# Designing a minibinder against a glyoxalase-like protein

A tryptophan stands out in the binding site of our target, a glyoxalase-like domain-containing protein from Streptosporangiales. The site also includes a histidine-bearing strand and a C-terminal helix.

Target sequence: MIDCVGHPHSLALFWSEALGRPIQGAAEGCFIDLHEGESGLSLFFQKSSAPQQTKGRLHLHLNPVEGTLAGEVERLARLGATVVSSHARGSDLGWVVLADPEGNEFCVDSSDAEVSAFQDRYLSEG

Starting binder, 91 residues: HRYRIHAFFKGDTPSKFDLDDLSIDEFLSLVIKALKQFDFDADEASVEHDGITVYLHREGDSYDVLIASNNGYGINLRFSEEFLRRLLERA

In silico complex, binder last:
């Protein structure tokens, strides 16, 4: 669950655009499914008058299916995310810590394509 | 979908590693330590050492491998079983 200080739909719109997934639910409580189909895992967006103890403990890792880590970081920044720290090094694998517009931190890791290329290089250098 | 997504809840155990400075070689060393205790017939496993947790979760012919600490950061990557077996062999 993501508790919003600001307007819940505005934060849900960021995540909808970031993840390429639709906003669902009612006006007073909307959500985005994180897994395809009938998965039980979702992000819920609701206005909070007090912080939840578990809010700051949830950490999402986003693995781009295509493209690159650097490309996704640039895209997410254009959508309103802020880079907190970067651990991507040259042609090696890595990750970047970002914050959404309300400061909730999450990670984007090397893309599946980048990991595949790394594995191919490693196996060929054997 | 654009991303594969993994959710992790941060623990309270202090870490001896600074995950912000973890190189890819250091990441792979931690994976190797976990693989030495891992049964490739299992669907998932976790190994904790000094506040660092390595999660492995089977997805078909591959595994999602996450290294995380109580400071809430880490790396999650999908490696093939072939790669992981070769990594362990070279260790």
């Amino acid at each position: 669950m993501i508790d919003c200080v600001g307007h819940p739909h505005s934060l849900a719109l960021f995540w909808s655009e970031a993840l390429g997934r639709p906003i669902q639910g009612a006006a007073e409580g909307c959500f985005i499914d994180l897994h395809e189909g009938e998965s039980g895992l979702s992000l819920f967006f609701q206005k909070s008058s007090a912080p939840q103890q578990t809010k700051g403990r949830l950490h999402l890792h986003l693995n781009p299916v295509e493209g690159t880590l650097a490309g996704e970081v640039e895209r997410l920044a254009r959508l309103g995310a802020t880079v907190v720290s970067s651990h991507a090094r040259g042609s090696d694998l890595g990750w970047v810590v970002l914050a959404d517009p309300e400061g909730n931190e999450f990670c984007v890791d090397s893309s599946d394509a980048e990991v595949s290329a790394f594995q191919d290089r490693y196996l060929s250098e054997g | 979908h654009r991303y594969r997504i993994h959710a992790f809840f941060k623990g309270d155990t202090p870490s001896k590693f600074d995950l912000d400075d973890l190189s890819i070689d250091e990441f792979l060393s931690l994976v190797i330590k976990a693989l030495k205790q891992f049964d490739f017939d299992a669907d998932e496993a976790s190994v904790e050492h000094d506040g660092i947790t390595v999660y492995l979760h089977r997805e078909g012919d591959s595994y999602d491998v996450l290294i995380a600490s109580n400071n809430g950061y880490g790396i999650n990557l999908r490696f093939s079983e072939e790669f992981l077996r070769r990594l362990l062999e070279r260790a």

All structures and binding outcomes here are computed predictions, not laboratory measurements.

Initially, binder strand 1 pairs with target residues 57–65, strand 5 meets target Trp95, and helix 2 lies against the target's C-terminal helix. Each round mutates the reference, the best design so far, and only improvements carry forward. Mutated residues are always the binder's, and the residues they contact are the target's.

## 1. Positions 10, 21 and 82

We put arginine in place of Lys10, tyrosine in place of Asp21 and proline in place of Glu82. Only Lys10 has substantial contacts, with Arg57 and His59.

The variant is predicted to bind about as well as the reference. Arg10 keeps the backbone pairing, and the other two positions remain peripheral, probably explaining the indifference.

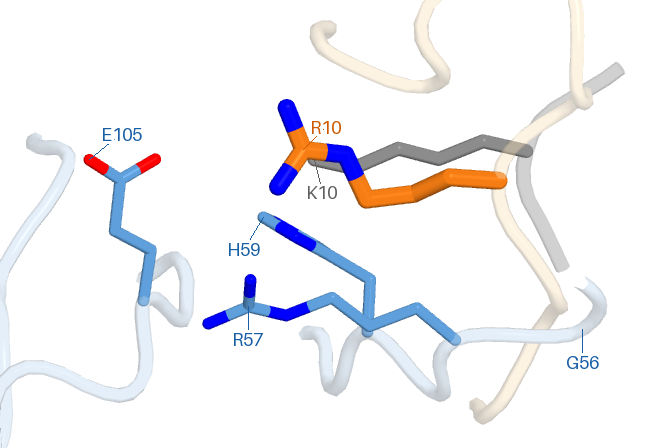
Arginine (orange) in place of Lys10 (gray), with target Arg57 and His59 (blue). In every panel, a dashed line is a polar contact in that particular model; the text follows the consensus of the predictions, so the two can differ.

## 2. Positions 5, 8 and 28

Next come valine in place of Ile5, leucine in place of Phe8 and phenylalanine in place of Leu28. Ile5 touches target Leu19, Leu34 and Leu62, Phe8 pairs with His59, and Leu28 grazes Phe118.

Predicted binding is enhanced, and this mutant becomes the reference. Val5 loses Leu19, Leu8 adds His61, and Phe28 rests against Leu93 and Phe118. Fuller hydrophobic packing may help, though no mutation is isolated.

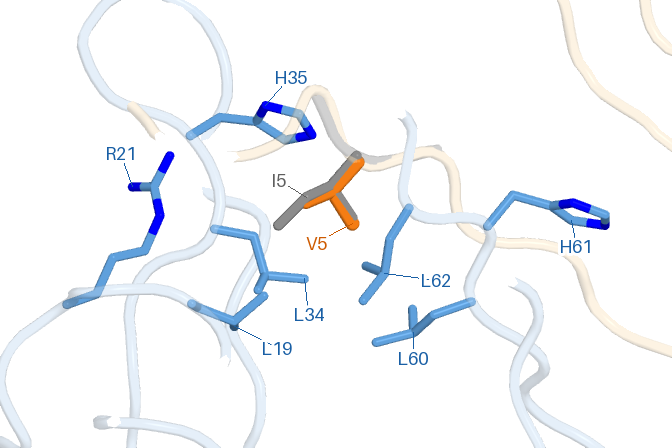
Valine in place of Ile5, with target Leu19, Leu34 and Leu62.

## 3. Positions 75, 86 and 90

This round puts serine in place of Ile75, lysine in place of Arg86 and tyrosine in place of Arg90. Ile75 touches Trp95, and both arginines touch Tyr122.

The computed verdict is that binding worsens. All three contacts disappear, suggesting a cost to uncovering these aromatic rings.

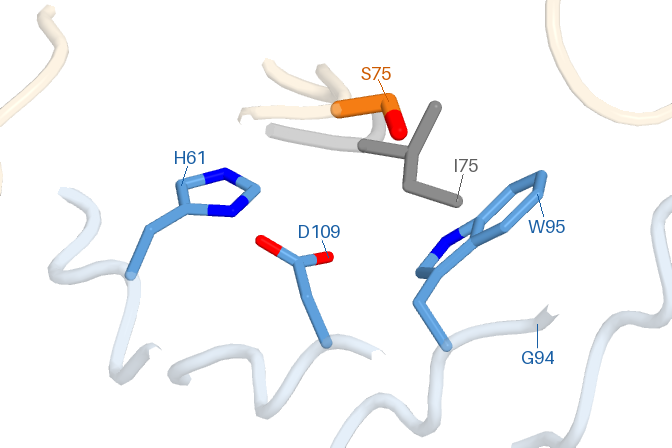
Serine in place of Ile75, with target His61, Trp95 and Asp109.

## 4. Positions 2, 3 and 75

Consider histidine in place of Arg2, isoleucine in place of Tyr3 and glutamine in place of Ile75. Arg2 forms a salt bridge with Glu72, Tyr3 hydrogen-bonds to target Glu72 and Arg75, and Ile75 touches Trp95.

The modelled variant is about as good a binder as the reference. Those polar links go, but His2 hydrogen-bonds to Glu66 and Gln75 to Arg89 while retaining Trp95, perhaps compensating.

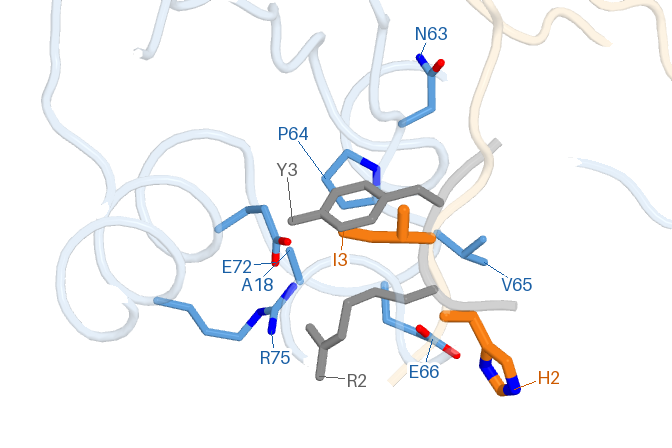
Isoleucine and histidine in place of Tyr3 and Arg2, with target Glu66, Glu72 and Arg75.

## 5. Positions 66, 73 and 80

We put tyrosine in place of Leu66, glutamine in place of Tyr73 and threonine in place of Ser80. Leu66 grazes His61, Tyr73 contacts His59 and Glu105, and Ser80 hydrogen-bonds to Gln119.

Predicted binding is enhanced, making this mutant the reference. Thr80 keeps the Gln119 bonds, Gln73 only brushes its partners, and Tyr66 has no lasting contact. The contacts do not explain the gain.

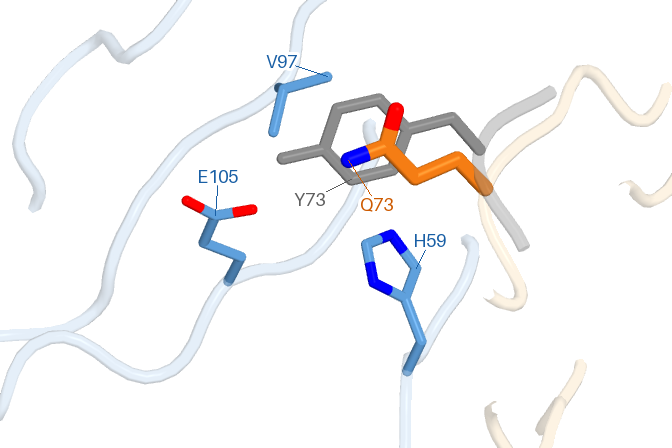
Glutamine in place of Tyr73, with target His59, Val97 and Glu105.

## 6. Positions 10, 80 and 83

Now take tyrosine in place of Lys10, histidine in place of Thr80 and asparagine in place of Phe83. Lys10 pairs with Arg57, Thr80 bonds to Gln119, and Phe83 covers Phe118, Gln119 and Tyr122.

The computed verdict is much worse binding. Tyr10 adds a hydrogen bond to His59, but His80 disengages and Asn83 touches only Leu123. Losing hold of the target helix probably outweighs the addition.

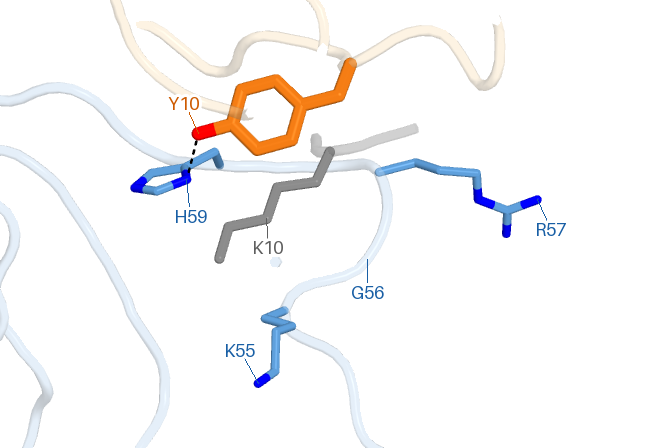
Tyrosine in place of Lys10, with target Arg57 and His59 and the old binder overlaid on the new pose.

## 7. Positions 2, 3 and 4

The mutations are serine in place of Arg2 and phenylalanine in place of both Tyr3 and Arg4. Arg2 pairs with Val65, Tyr3 bonds to target Glu72 and Arg75, and Arg4 forms a salt bridge with Asp112.

This variant is predicted to be a far worse binder than the reference. Strand pairing survives, but phenylalanine supplies neither tyrosine's hydroxyl nor arginine's charge. Losing both sets of polar links together may explain the drop.

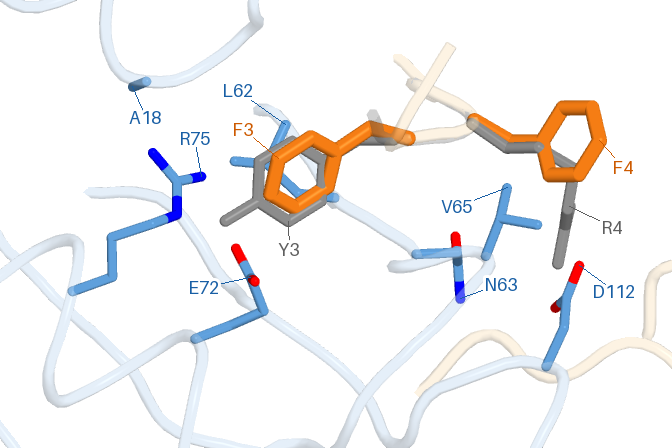
Phenylalanines in place of Tyr3 and Arg4, with target Glu72, Arg75 and Asp112.

## 8. Positions 3, 7 and 75

Consider lysine in place of Tyr3, leucine in place of Ala7 and valine in place of Ile75. Tyr3 lies along target residues 62–64, Ala7 grazes several leucines, and Ile75 touches Trp95.

The mutant's predicted binding is diminished. Leu7 gains packing and Val75 keeps Trp95. Lys3 forms a salt bridge with Glu72, but loses Asn63 and Pro64 and sits near target Arg75, where repulsion may hurt.

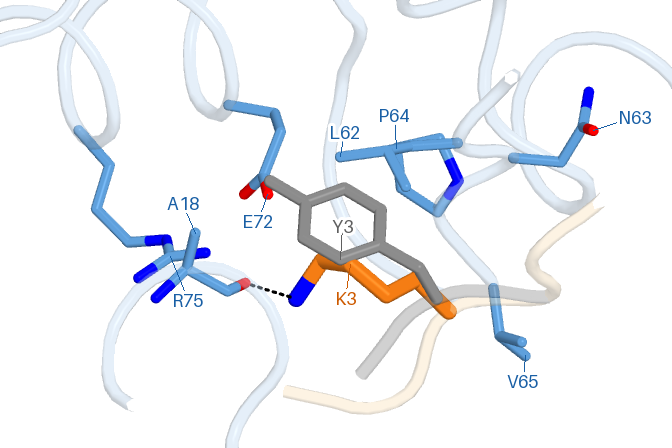
Lysine in place of Tyr3, with target Ala18, Glu72 and Arg75.

## 9. Positions 8, 79 and 83

We put tyrosine in place of Leu8, histidine in place of Phe79 and isoleucine in place of Phe83. Leu8 touches His61, and both phenylalanines lie against the target's C-terminal helix.

The computed verdict is that binding worsens sharply. Tyr8 retains its partners, whereas His79 loses Val115 and Ile83 loses Phe118 and Tyr122. That surface appears to prefer nonpolar rings.

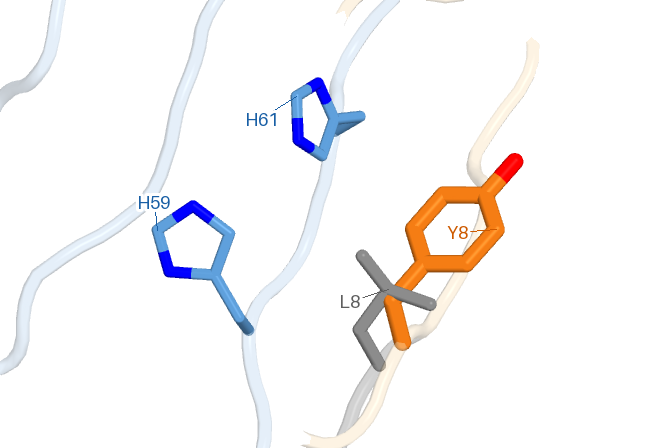
Tyrosine in place of Leu8, with target His59 and His61.

## 10. Positions 6, 19 and 24

Next come phenylalanine in place of His6, methionine in place of binder Leu19 and alanine in place of Ile24. His6 pairs with His61, Leu19 grazes His87 and Trp95, and Ile24 touches Ser91 and Leu93.

The variant is predicted to bind less well than the reference. Phe6 keeps the pairing and Met19 reaches Trp95, but Ala24 loses Leu93, probably because it is too short.

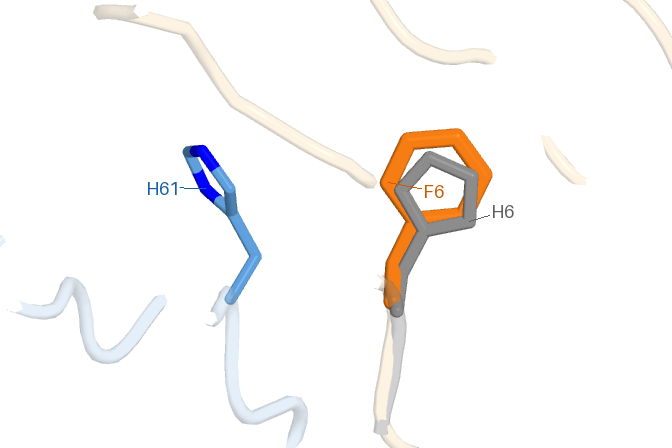
Phenylalanine in place of His6, with target His61.

## 11. Positions 5, 22 and 24

This round puts alanine in place of Val5, isoleucine in place of Leu22 and valine in place of Ile24. Val5 touches Leu34 and Leu62, Leu22 meets Trp95, and Ile24 meets Ser91 and Leu93.

Modelled binding is diminished. Ile22 keeps Trp95, but Ala5 loses Leu62 and Val24 loses Leu93. The shorter side chains likely leave gaps.

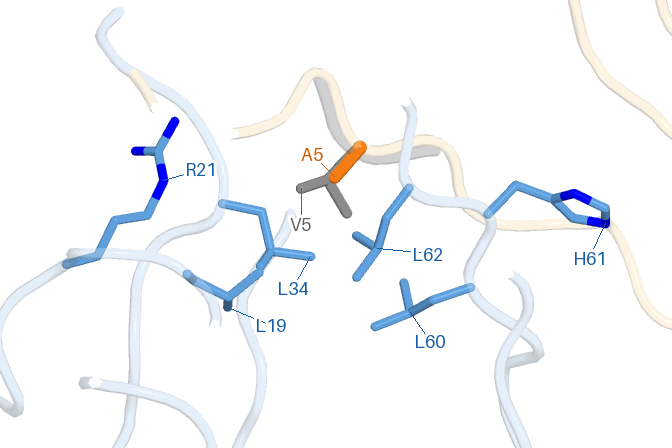
Alanine in place of Val5, with target Leu34 and Leu62.

## 12. Positions 7, 77 and 79

Take phenylalanine in place of both Ala7 and Leu77, and tyrosine in place of Phe79. Ala7 grazes target leucines, Leu77 touches Leu93 and Val115, and Phe79 touches Val115 and Gln119.

The computed verdict is far worse binding. Yet Phe7 and Phe77 gain partners, and Tyr79 keeps its own. The contacts do not explain this, although crowding or a poorly accommodated hydroxyl could.

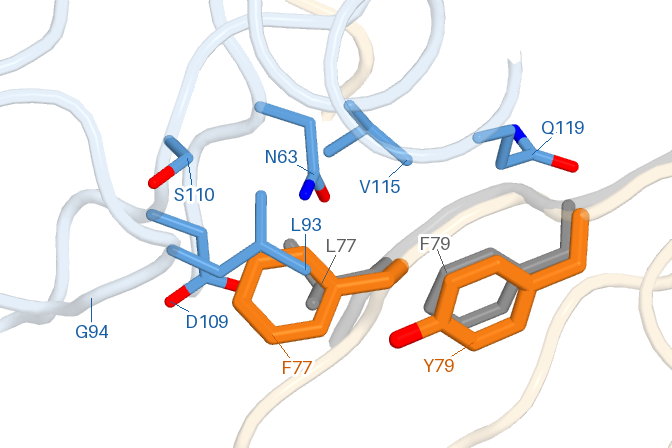
Phenylalanine and tyrosine in place of Leu77 and Phe79, with target Leu93, Val115 and Gln119.

## 13. Positions 1, 2 and 75

We put glutamine in place of both His1 and Ile75, and histidine in place of Arg2. His1 has no lasting contact, Arg2 pairs with Val65, and Ile75 touches Trp95.

The variant is predicted to be a worse binder than the reference. Gln1 reaches Gly20, His2 adds target Leu19, and Gln75 bonds to Arg89. The latter two mutations were tolerated in round 4, so context seems to matter. Here binder Leu22 loses Trp95 and binder Phe28 also loses Leu93.

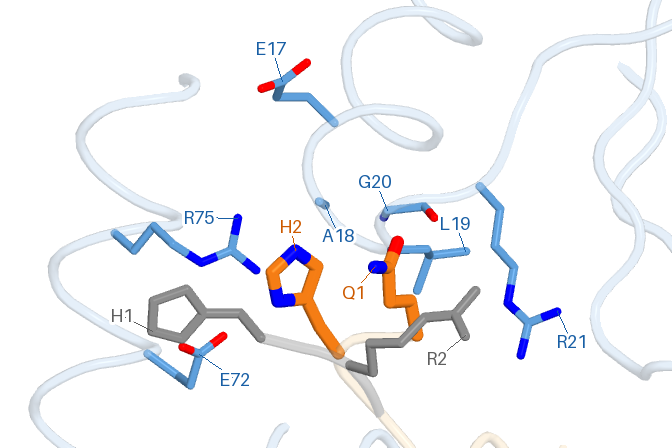
Histidine and glutamine in place of Arg2 and His1, with target Leu19, Gly20 and Arg75.

## 14. Positions 19, 28 and 79

Consider phenylalanine in place of binder Leu19, alanine in place of Phe28 and tyrosine in place of Phe79. Leu19 grazes Trp95, Phe28 touches Leu93 and Phe118, and Phe79 touches Val115 and Gln119.

Predicted binding is greatly diminished. Phe19 reaches Trp95 and Tyr79 keeps its partners, but Ala28 loses contact. The missing ring is a plausible cause, though Tyr79 has now accompanied two large drops.

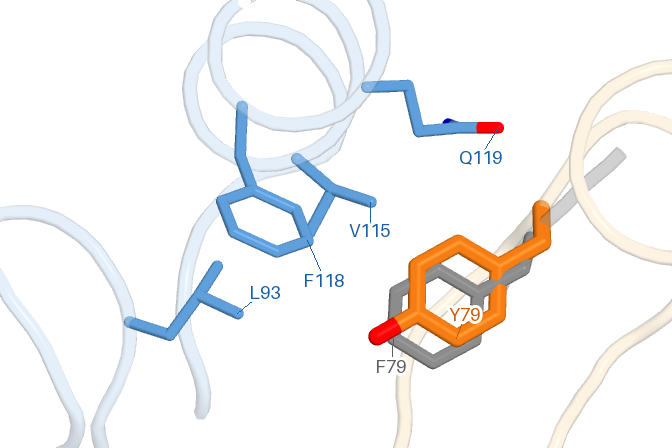
Tyrosine in place of Phe79, with target Val115 and Gln119.

## 15. Positions 9, 77 and 86

Now take tyrosine in place of Phe9 and isoleucine in place of both Leu77 and Arg86. Phe9 touches Leu58, Leu77 meets Leu93 and Val115, and Arg86 meets Tyr122 and Leu123.

The computed verdict is weaker binding. Tyr9 adds Arg57 and Ile77 keeps its partners, but Ile86 loses Tyr122 and binder Thr80 loses its side-chain bond to Gln119. A looser hold on the target helix may be responsible.

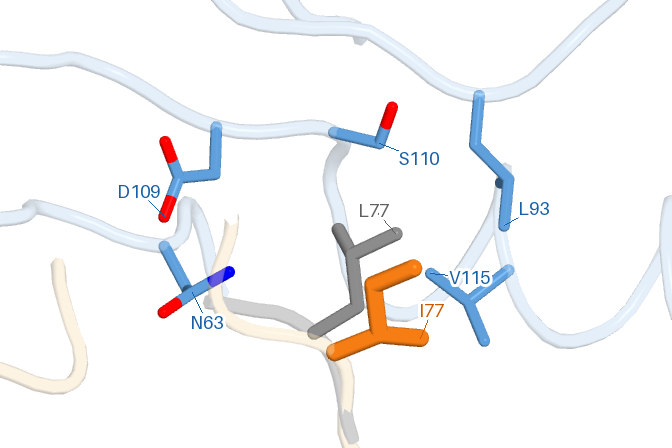
Isoleucine in place of Leu77, with target Leu93 and Val115.

## 16. Positions 5, 10 and 78

Next come leucine in place of Val5, arginine in place of Lys10 and glycine in place of Arg78. Val5 touches Leu34 and Leu62, Lys10 pairs with Arg57, and Arg78 grazes Val115 and Gln119.

The variant is expected to bind less well than the reference. These contacts persist and Arg10 adds Gly56, so they offer little explanation. Glycine's flexibility might destabilize binder strand 5.

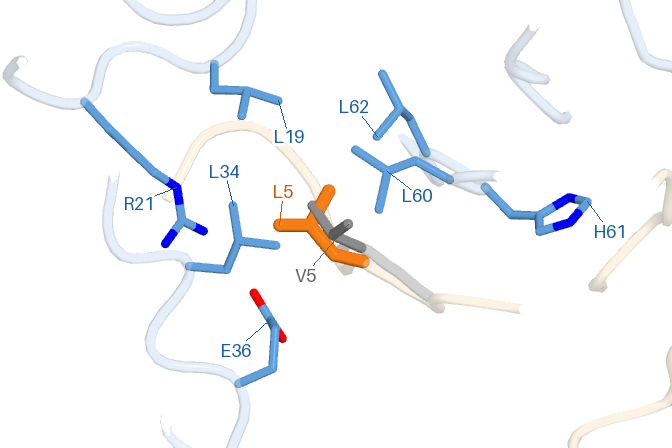
Leucine in place of Val5, with target Leu34 and Leu62.

## 17. Positions 3, 7 and 90

We put methionine in place of Tyr3, phenylalanine in place of Ala7 and glutamate in place of Arg90. Tyr3 bonds to target Glu72 and Arg75, Ala7 grazes leucines, and Arg90 bonds to the Tyr122 backbone.

The mutant's predicted binding is diminished. Met3 loses those hydrogen bonds, Phe7 gains packing, and Glu90 bonds to the Tyr122 side chain instead. Added bulk apparently fails to offset the altered polar contacts.

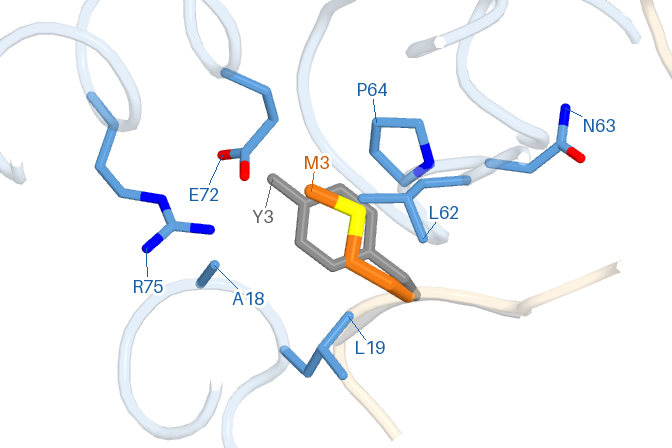
Methionine in place of Tyr3, with target Leu62, Glu72 and Arg75.

## 18. Positions 20, 28 and 86

Consider alanine in place of Asp20, tyrosine in place of Phe28 and tryptophan in place of Arg86. Asp20 bonds through its backbone to His87, Phe28 touches Leu93 and Phe118, and Arg86 touches Tyr122 and Leu123.

The computed verdict is much weaker binding. Trp86 adds Gly126, but Ala20 loses its hydrogen bond, and binder Tyr28 and Ile24 both leave Leu93. Disrupted packing around that leucine is a likely contributor.

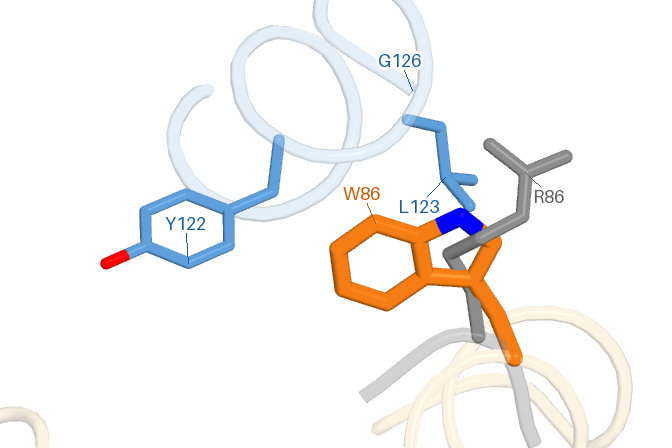
Tryptophan in place of Arg86, with target Tyr122, Leu123 and Gly126.

## What this target wants

The best design comes from round 5 and is predicted to bind better than the start, with a confidently modelled interface. It carries Val5, Leu8 and Phe28 from round 2, plus Tyr66, Gln73 and Thr80.

Final sequence: HRYRVHALFKGDTPSKFDLDDLSIDEFFSLVIKALKQFDFDADEASVEHDGITVYLHREGDSYDVYIASNNGQGINLRFTEEFLRRLLERA

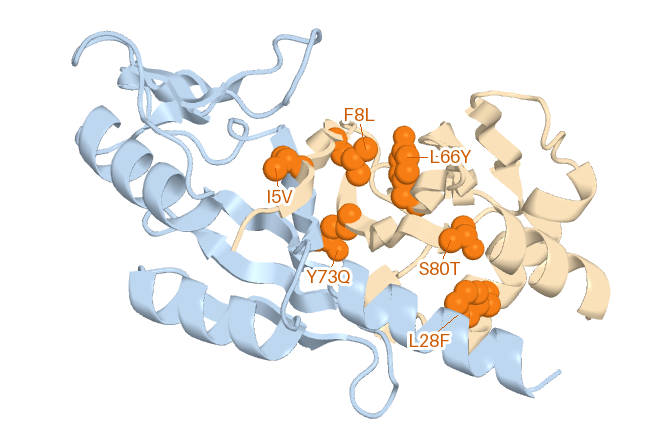
The final complex, with the target pale blue, the binder pale orange and side chains that differ from the start as orange spheres.

Because mutations come in groups, preferences at single positions are inferences. Along binder strand 1, the predictions favor backbone pairing with target residues 57–65, supported by medium-sized aliphatic side chains at Val5 and Leu8. Binder Tyr3 offers a hydroxyl to target Glu72 and Arg75, and binder Arg4 a positive charge to target Asp112, although isoleucine at position 3 is tolerated in one combination.

Elsewhere they favor hydrophobic cover: binder Leu22 and Ile75 on target Trp95, binder Ile24, Phe28 and Leu77 around target Leu93, and binder Phe79 and Phe83 along the target's C-terminal helix. Binder Thr80 hydrogen-bonds to target Gln119, while the long side chains of binder Arg86 and Arg90 reach target Tyr122.

The predictions disfavor shortening binder Val5 or Ile24, enlarging Ala7, or removing the polar groups at positions 3 and 4 together. Above all, they favor keeping phenylalanine at binder positions 28, 79 and 83, since every variant that replaces one of these rings is predicted to bind far worse.